Substitutions in a minibinder against a FabZ-like dehydratase

The target is the putative FabZ-like 3-hydroxyacyl-(acyl-carrier-protein) dehydratase from Phocaeicola vulgatus.

Target sequence: MVFNFNDIRKILPHKYPFLLVDQVLCMEKGKAAVGIKNIVYDDPYIEYDLEENQFYPFELMIESLGQLTAILYSFSNNNKYEFVLGSIKGIHVFKKVQVNSQIQLKVKIDHISDTYAIASGTVLDEDGVVILEADELICKINIIK

Starting binder sequence: DIYDFDPVFPFDADPSSYDVDDLTVDFDSDDPSEAIVAAARLMIYIKILLYRTKDPEQRERLLKKLLEIKRKLEEAIQ

Predicted starting complex, target first:
Amino acid sequence: MVFNFNDIRKILPHKYPFLLVDQVLCMEKGKAAVGIKNIVYDDPYIEYDLEENQFYPFELMIESLGQLTAILYSFSNNNKYEFVLGSIKGIHVFKKVQVNSQIQLKVKIDHISDTYAIASGTVLDEDGVVILEADELICKINIIK
Amino acid sequence: DIYDFDPVFPFDADPSSYDVDDLTVDFDSDDPSEAIVAAARLMIYIKILLYRTKDPEQRERLLKKLLEIKRKLEEAIQ
Repeated sequence: MVFNFNDIRKILPHKYPFLLVDQVLCMEKGKAAVGIKNIVYDDPYIEYDLEENQFYPFELMIESLGQLTAILYSFSNNNKYEFVLGSIKGIHVFKKVQVNSQIQLKVKIDHISDTYAIASGTVLDEDGVVILEADELICKINIIK
Repeated sequence: DIYDFDPVFPFDADPSSYDVDDLTVDFDSDDPSEAIVAAARLMIYIKILLYRTKDPEQRERLLKKLLEIKRKLEEAIQ
């Protein structure tokens, strides 16, 4: 484990309930990261379908991928820059997420410049089945002092 | 611009300080990629507002807005 939740709180400006990455399991500096989010039954974002089945909305997973990419960038660059997901292309949603489960978040930086980065992302369930794919995560890089 | 809102801000937001009609995303561009991110974040923000909003009339306006954005987001990602 590279970062626990307390470490992540120091890296990202986000606060509960908007901090959507629980741990970083591994990281290849400047290139790739794997994290997790635990989906608990009393999560404030849990929704119910027409048959009263609980599910976790996919838009939260999009934000989780953006937050994990920001962690990867901030670690690689000593936190001198603000890194914000700005746009996304090629979103594919394959299945709903079970409550009381863990999702795995994977991001890879494919291209990086002084003002932007392009990453790709995948969300997997505990069995390694793909829940969501993002072909292009386009992130803005802003200098902070 | 809702796209640029401060990440620490949403939990302290006062629902009465916003006009629900201003909570919009433009999906009419040739490239919806920015709209997808903006919509995802706006939906999360509206859910936080719903968590804090007790007035039934204001809750109904937020719910209608949330469903509208969700429908458009689902169409944009197909």

All structures and binding effects described here are predicted by computation, and none has been measured.

The first mutant combines Y3F, F11P, D31L and S33N, and is computed to be about neutral. In the binder's loop, L31 cannot keep the aspartate's salt bridge to target K89, and P11 gives up target Y16. At the start of helix 1, N33 retains the backbone hydrogen bond to target I88 and also rests against that residue. Position 3 has no steady contact either way. The starting design remains the current lead.

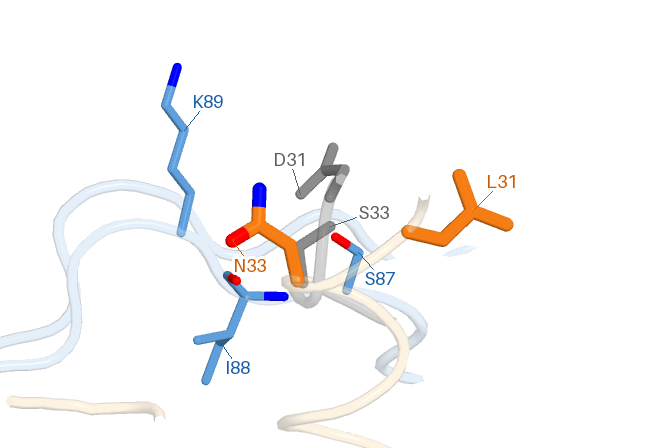
S33N and D31L near target S87, I88 and K89, with old side chains in gray, new ones in orange and target residues in blue. These views use one predicted model apiece and draw its polar contacts as dashes; the description keeps to bonds found in a majority of the models.

S33G alone is computed to be favorable. Glycine loses contact with target K89 but keeps the backbone hydrogen bond to target I88. Binder D31 trades its salt bridge for a hydrogen bond to target S87, and the backbone of binder E34 bonds to that serine too. Removing the side chain may let the helix settle against the target's strand. This mutant becomes the current lead.

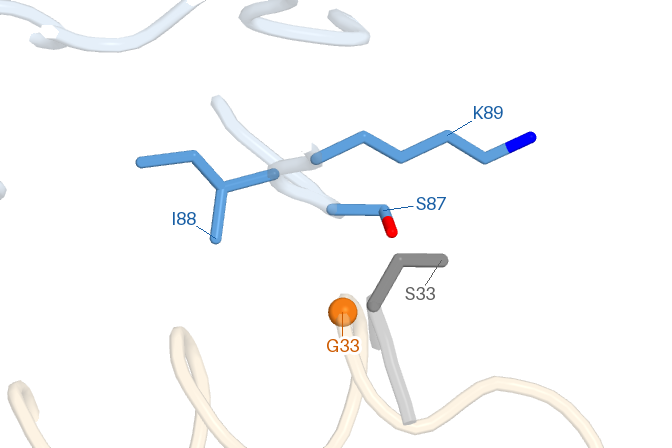
S33G beside target S87, I88 and K89.

The loop substitutions P7M and V8L are computed to be strongly unfavorable. In the current lead, P7 touches target H14, and V8 touches target P13 and K15. The mutant cannot be placed reliably on the target. Larger side chains or the loss of proline's rigidity may disturb the loop, but the substitutions are not tested separately. Both are dropped.

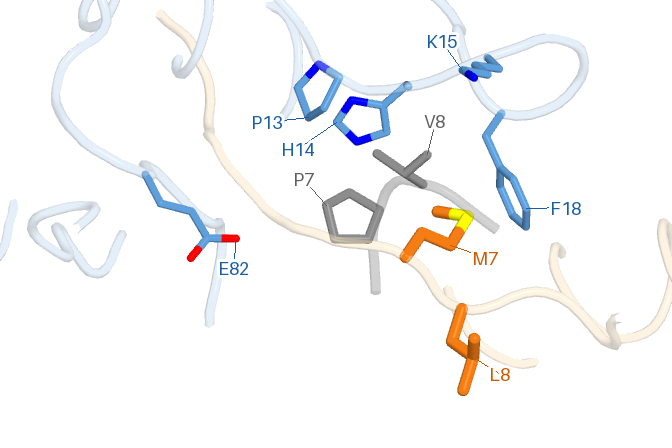
P7M and V8L laid onto the earlier pose, near target P13, H14 and K15.

At the binder's C-terminus, Q78W is computed to be unfavorable. Glutamine only grazes target I91, whereas tryptophan lies against target V93. Meanwhile, binder P7 and F11 lose their contacts with target H14, Y16 and P17, which may outweigh the new hydrophobic contact. Q78 stays.

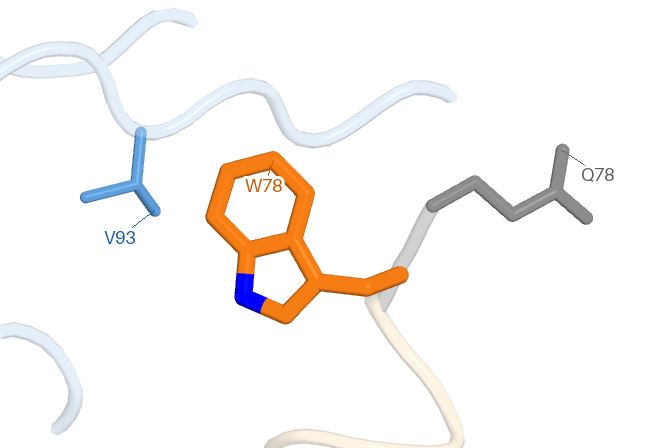
Q78W beside target V93.

Together, Y3H, D31E, I36V and I48M are computed to make little difference. H3 loses a faint contact with target V84, and E31 loses the hydrogen bond to target S87. On helix 1, the smaller V36 leaves target I88 and just brushes I91, while M48 keeps target P17 and F18 but not Y45. The contacts do not explain why these losses cost so little. The current lead is unchanged.

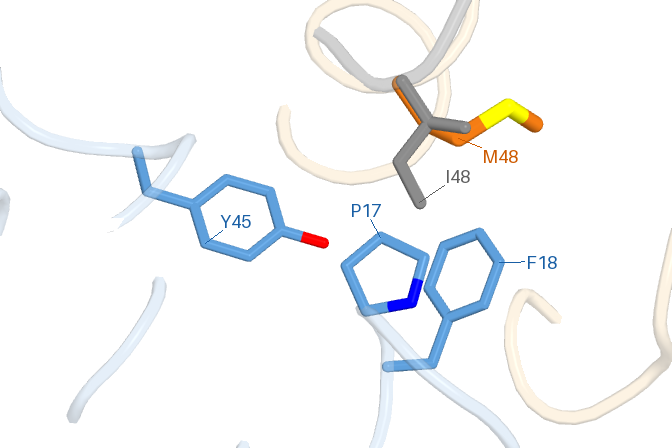
I48M with target P17, F18 and Y45.

K47L, on helix 1, is computed to be strongly unfavorable. The lysine lies against target Y45 and forms salt bridges with target E47 and E59. With leucine, no dependable binding arrangement emerges. This version of the binder appears to rely on the lysine to pair with that acidic patch, and the mutant is set aside.

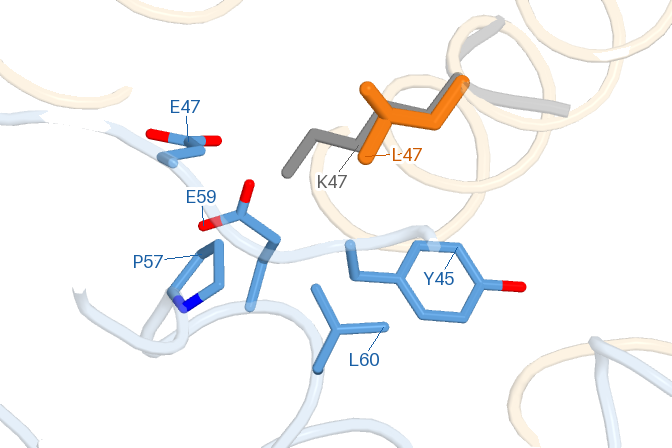
K47L laid onto the earlier pose, near target Y45, E47 and E59.

Combining K47L with F9K and F11A is also computed to be highly unfavorable, and the binder's placement is again uncertain. Besides removing the charge at position 47, this mutant removes the F11 ring that meets target Y16 and P17. A lysine at loop position 9, where phenylalanine has no steady contact, does not compensate. None of these is kept.

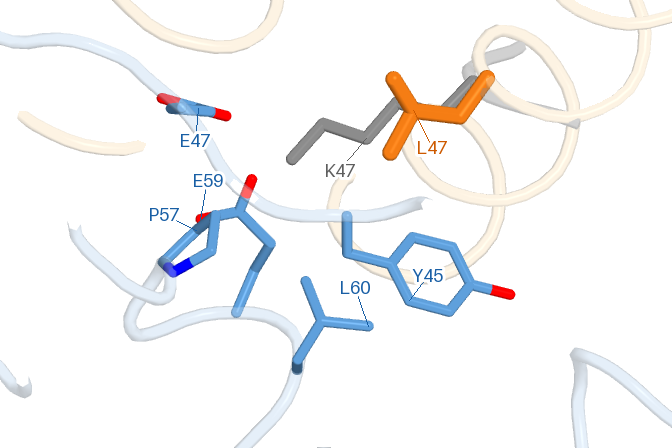
K47L from this mutant overlaid on the earlier pose, with target Y45, E47, P57, E59 and L60.

A40V with Y51H is computed to be favorable. Both sit on helix 1. Valine keeps alanine's contact with target E59 and reaches the hydrophobic I62. Histidine touches target P44 and hydrogen bonds to its backbone, where tyrosine had no lasting partner. Binder K70 gains target F58 and E59, although contacts with target H14, L85 and I88 thin out. Either substitution could supply the benefit, and both enter the current lead.

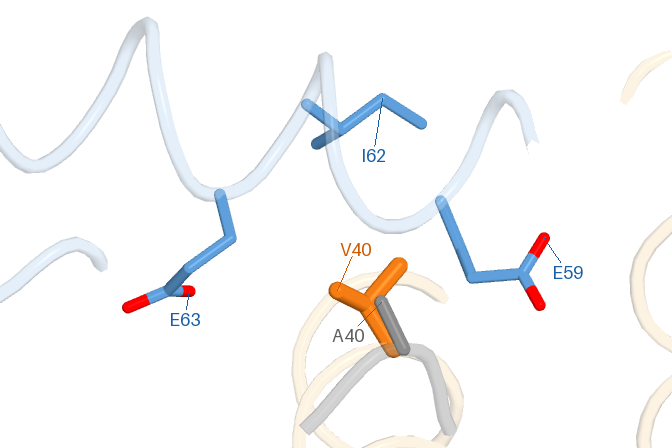
A40V with target E59, I62 and E63.

The next mutant, carrying L50I, L66Y and I77M, is computed to be favorable. On helix 2, Y66 hydrogen bonds to target E47 and E59, which leucine could not do, while binder K47 and K70 lose their salt bridges to target E59. M77 covers target F58 and I91 as isoleucine did, position 50 stays unengaged, and binder I36 regains target I88. The tyrosine is a plausible source of the gain, though it is not isolated. All three are carried forward.

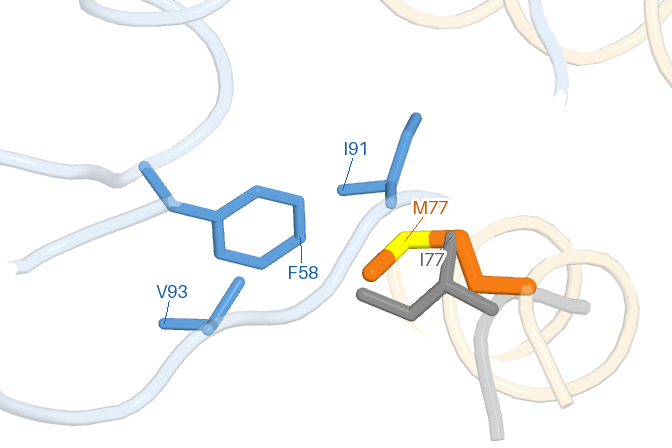
I77M with target F58, I91 and V93.

Y45T, K47L, I48L and L63K are, as a set, computed to be favorable. The binder shifts, and L47 lies against the rings of target Y45 and P57. Target E47 loses its polar bonds to binder positions 47, 66 and 70 but gains a salt bridge with binder R59 and contacts with I50 and K63. Binder K63 and Y66 also reach target L50. Binder L48 keeps target P17 and F18 while releasing P44 and Y45, and binder T45 has no steady contact.

Leucine at position 47 is probably acceptable now because other residues serve the acidic patch, which shows how much a substitution depends on its neighbors. This mutant becomes the current lead.

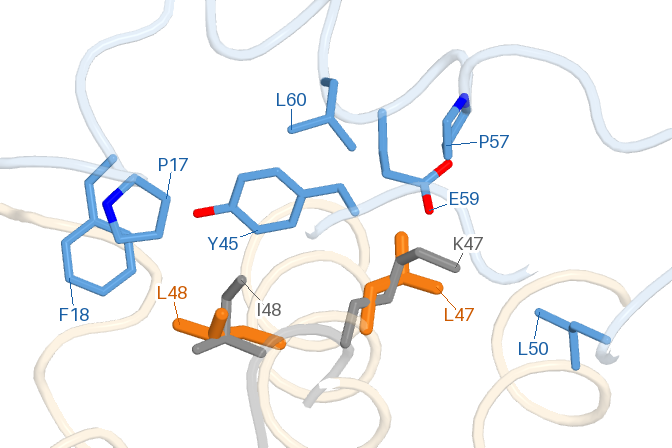
K47L and I48L with target P17, F18, Y45 and P57.

The combination of E34A, R41Y and I44N is computed to be unfavorable. On helix 1, R41 forms a salt bridge with target E63 and a hydrogen bond to the backbone of target L85, whereas tyrosine only skims them. I44 fits among target Y45, E59, L60 and E63, but the polar asparagine retains only L60. A34 preserves the backbone bond to target S87, so positions 41 and 44 are the likelier causes. The current lead stands.

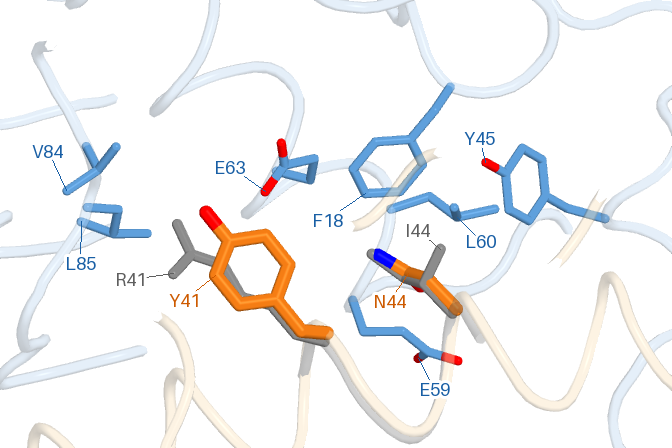
I44N and R41Y with target Y45, E59, L60, E63 and L85.

M43L, on helix 1, is computed to be strongly unfavorable. Both side chains touch target E59, but the binder shifts. Its G33 loses the backbone bond to target I88, its V40 leaves target I62, and its R41 loses the salt bridge to target E63. New contacts from binder L47 to target L60 and binder K70 to target E59 apparently cannot make up for this. M43 is retained.

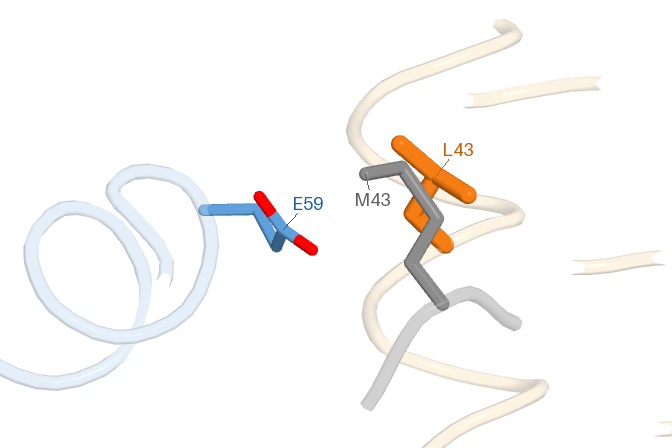
M43L beside target E59.

When F9E accompanies M43L, the result is computed to be roughly neutral. Binder position 9 loses target F18, but in the shifted pose binder F11 takes over that contact. Binder L43 still meets target E59, and K70 forms a salt bridge to it. The helix 1 contacts lost with M43L alone survive, suggesting that leucine's cost depends on how the whole binder settles. Neither substitution is adopted.

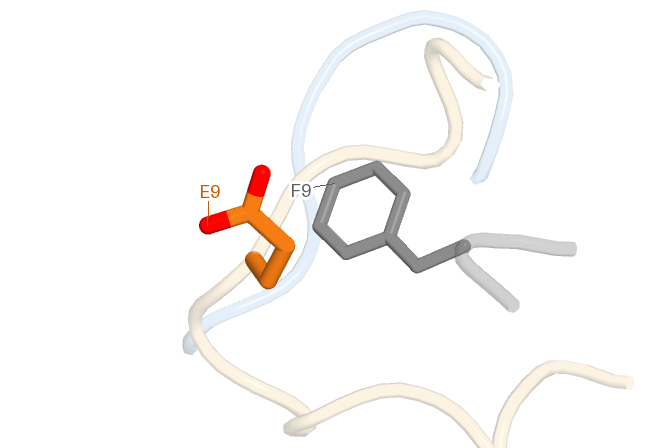
F9E with the old binder laid onto the new pose and no target residue close enough to draw.

On helix 2, K64E is computed to be strongly unfavorable. Neither side chain has a steady target contact, yet the binder moves, separating its L48 from target P17 and its K63 from target E47. Direct contacts do not explain the shift. One possibility is that reversing a charge makes this helix less suited to the acidic target loop nearby. K64 stays.

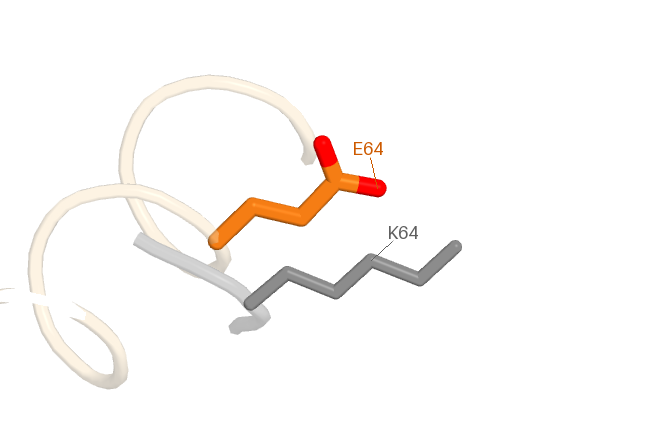
K64E, with no target residue near enough to be shown.

A mutant with Y3D, V8I, V37F and R41Y is computed to be unfavorable. In the current lead, Y3 now nestles among target H14, E63, G66, Q67, A70 and F83 and hydrogen bonds to E63. Aspartate loses all of this, and I8 loses a slight touch on target F18. F37 covers the same target strand as valine, while Y41 hydrogen bonds to target E63 but lacks arginine's salt bridge and its bond to target L85. Positions 3 and 41 are the likely culprits, and the mutant is dropped.

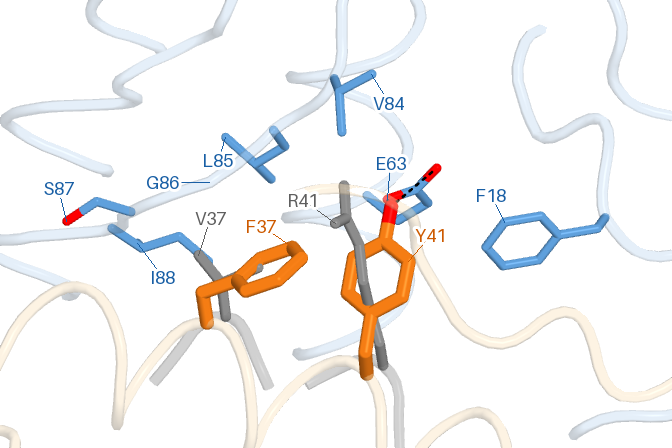
V37F and R41Y with target E63, L85, G86, S87 and I88.

Pairing D28A with M43L is computed to be unfavorable. Loop position 28 has no steady target contact before or after, and L43 still touches target E59. The binder again shifts and gains a salt bridge from its K70 to target E59, so the contacts leave the decline unexplained. Neither substitution is kept.

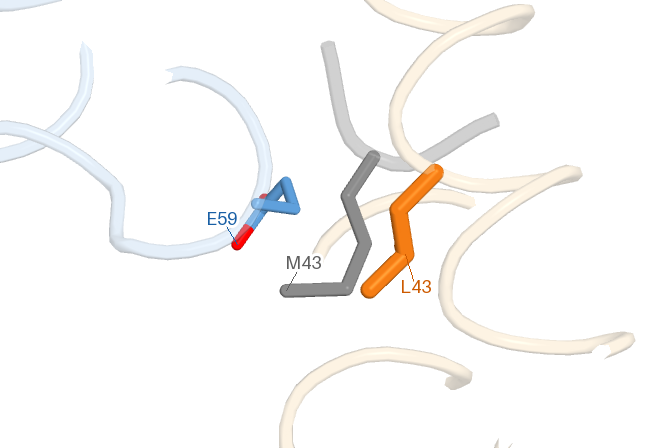
M43L from this mutant, beside target E59.

The best design overall is the lead established by the tenth mutant, carrying S33G, A40V, Y45T, K47L, I48L, L50I, Y51H, L63K, L66Y and I77M. It is computed to be far more favorable than the start, and its interface is predicted with confidence.

Final binder sequence: DIYDFDPVFPFDADPSSYDVDDLTVDFDSDDPGEAIVAAVRLMITILLLIHRTKDPEQRERLKKKYLEIKRKLEEAMQ

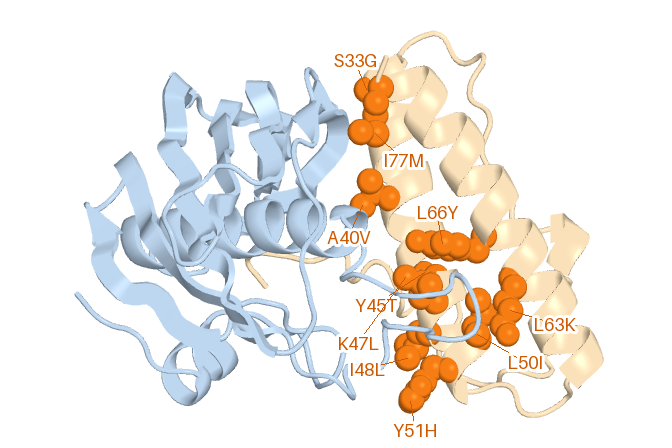
The whole final complex, with the target in pale blue, the binder in pale orange and side chains that differ from the start as orange spheres.

The predictions favor a binder whose first helix sits against the target strand from L85 to I88, with glycine at position 33, backbone hydrogen bonds from positions 33 and 34, and valine at 37. Further along, they favor nonpolar side chains at 40, 44 and 48, methionine at 43, and arginine at 41 to pair with target E63, while H51 meets target P44. In the final pose, binder Y3 fills a site beside target E63 that seems to suit an aromatic ring with a hydroxyl, and the hydrophobic binder residues L73 and M77 cover target F58.

The target's acidic E47, E51 and E59 appear to need positive or hydrogen-bonding partners, supplied here by binder R59, K70 and Y66 respectively. Leucine at binder position 47 is favored only in the design that has this arrangement. The predictions argue against K64E, against M43L, and against a bulky tryptophan at position 78. Less certainly, because the substitutions come in groups, they discourage enlarging positions 7 and 8 together, replacing R41 with tyrosine, making position 44 polar, or removing Y3 once it is engaged.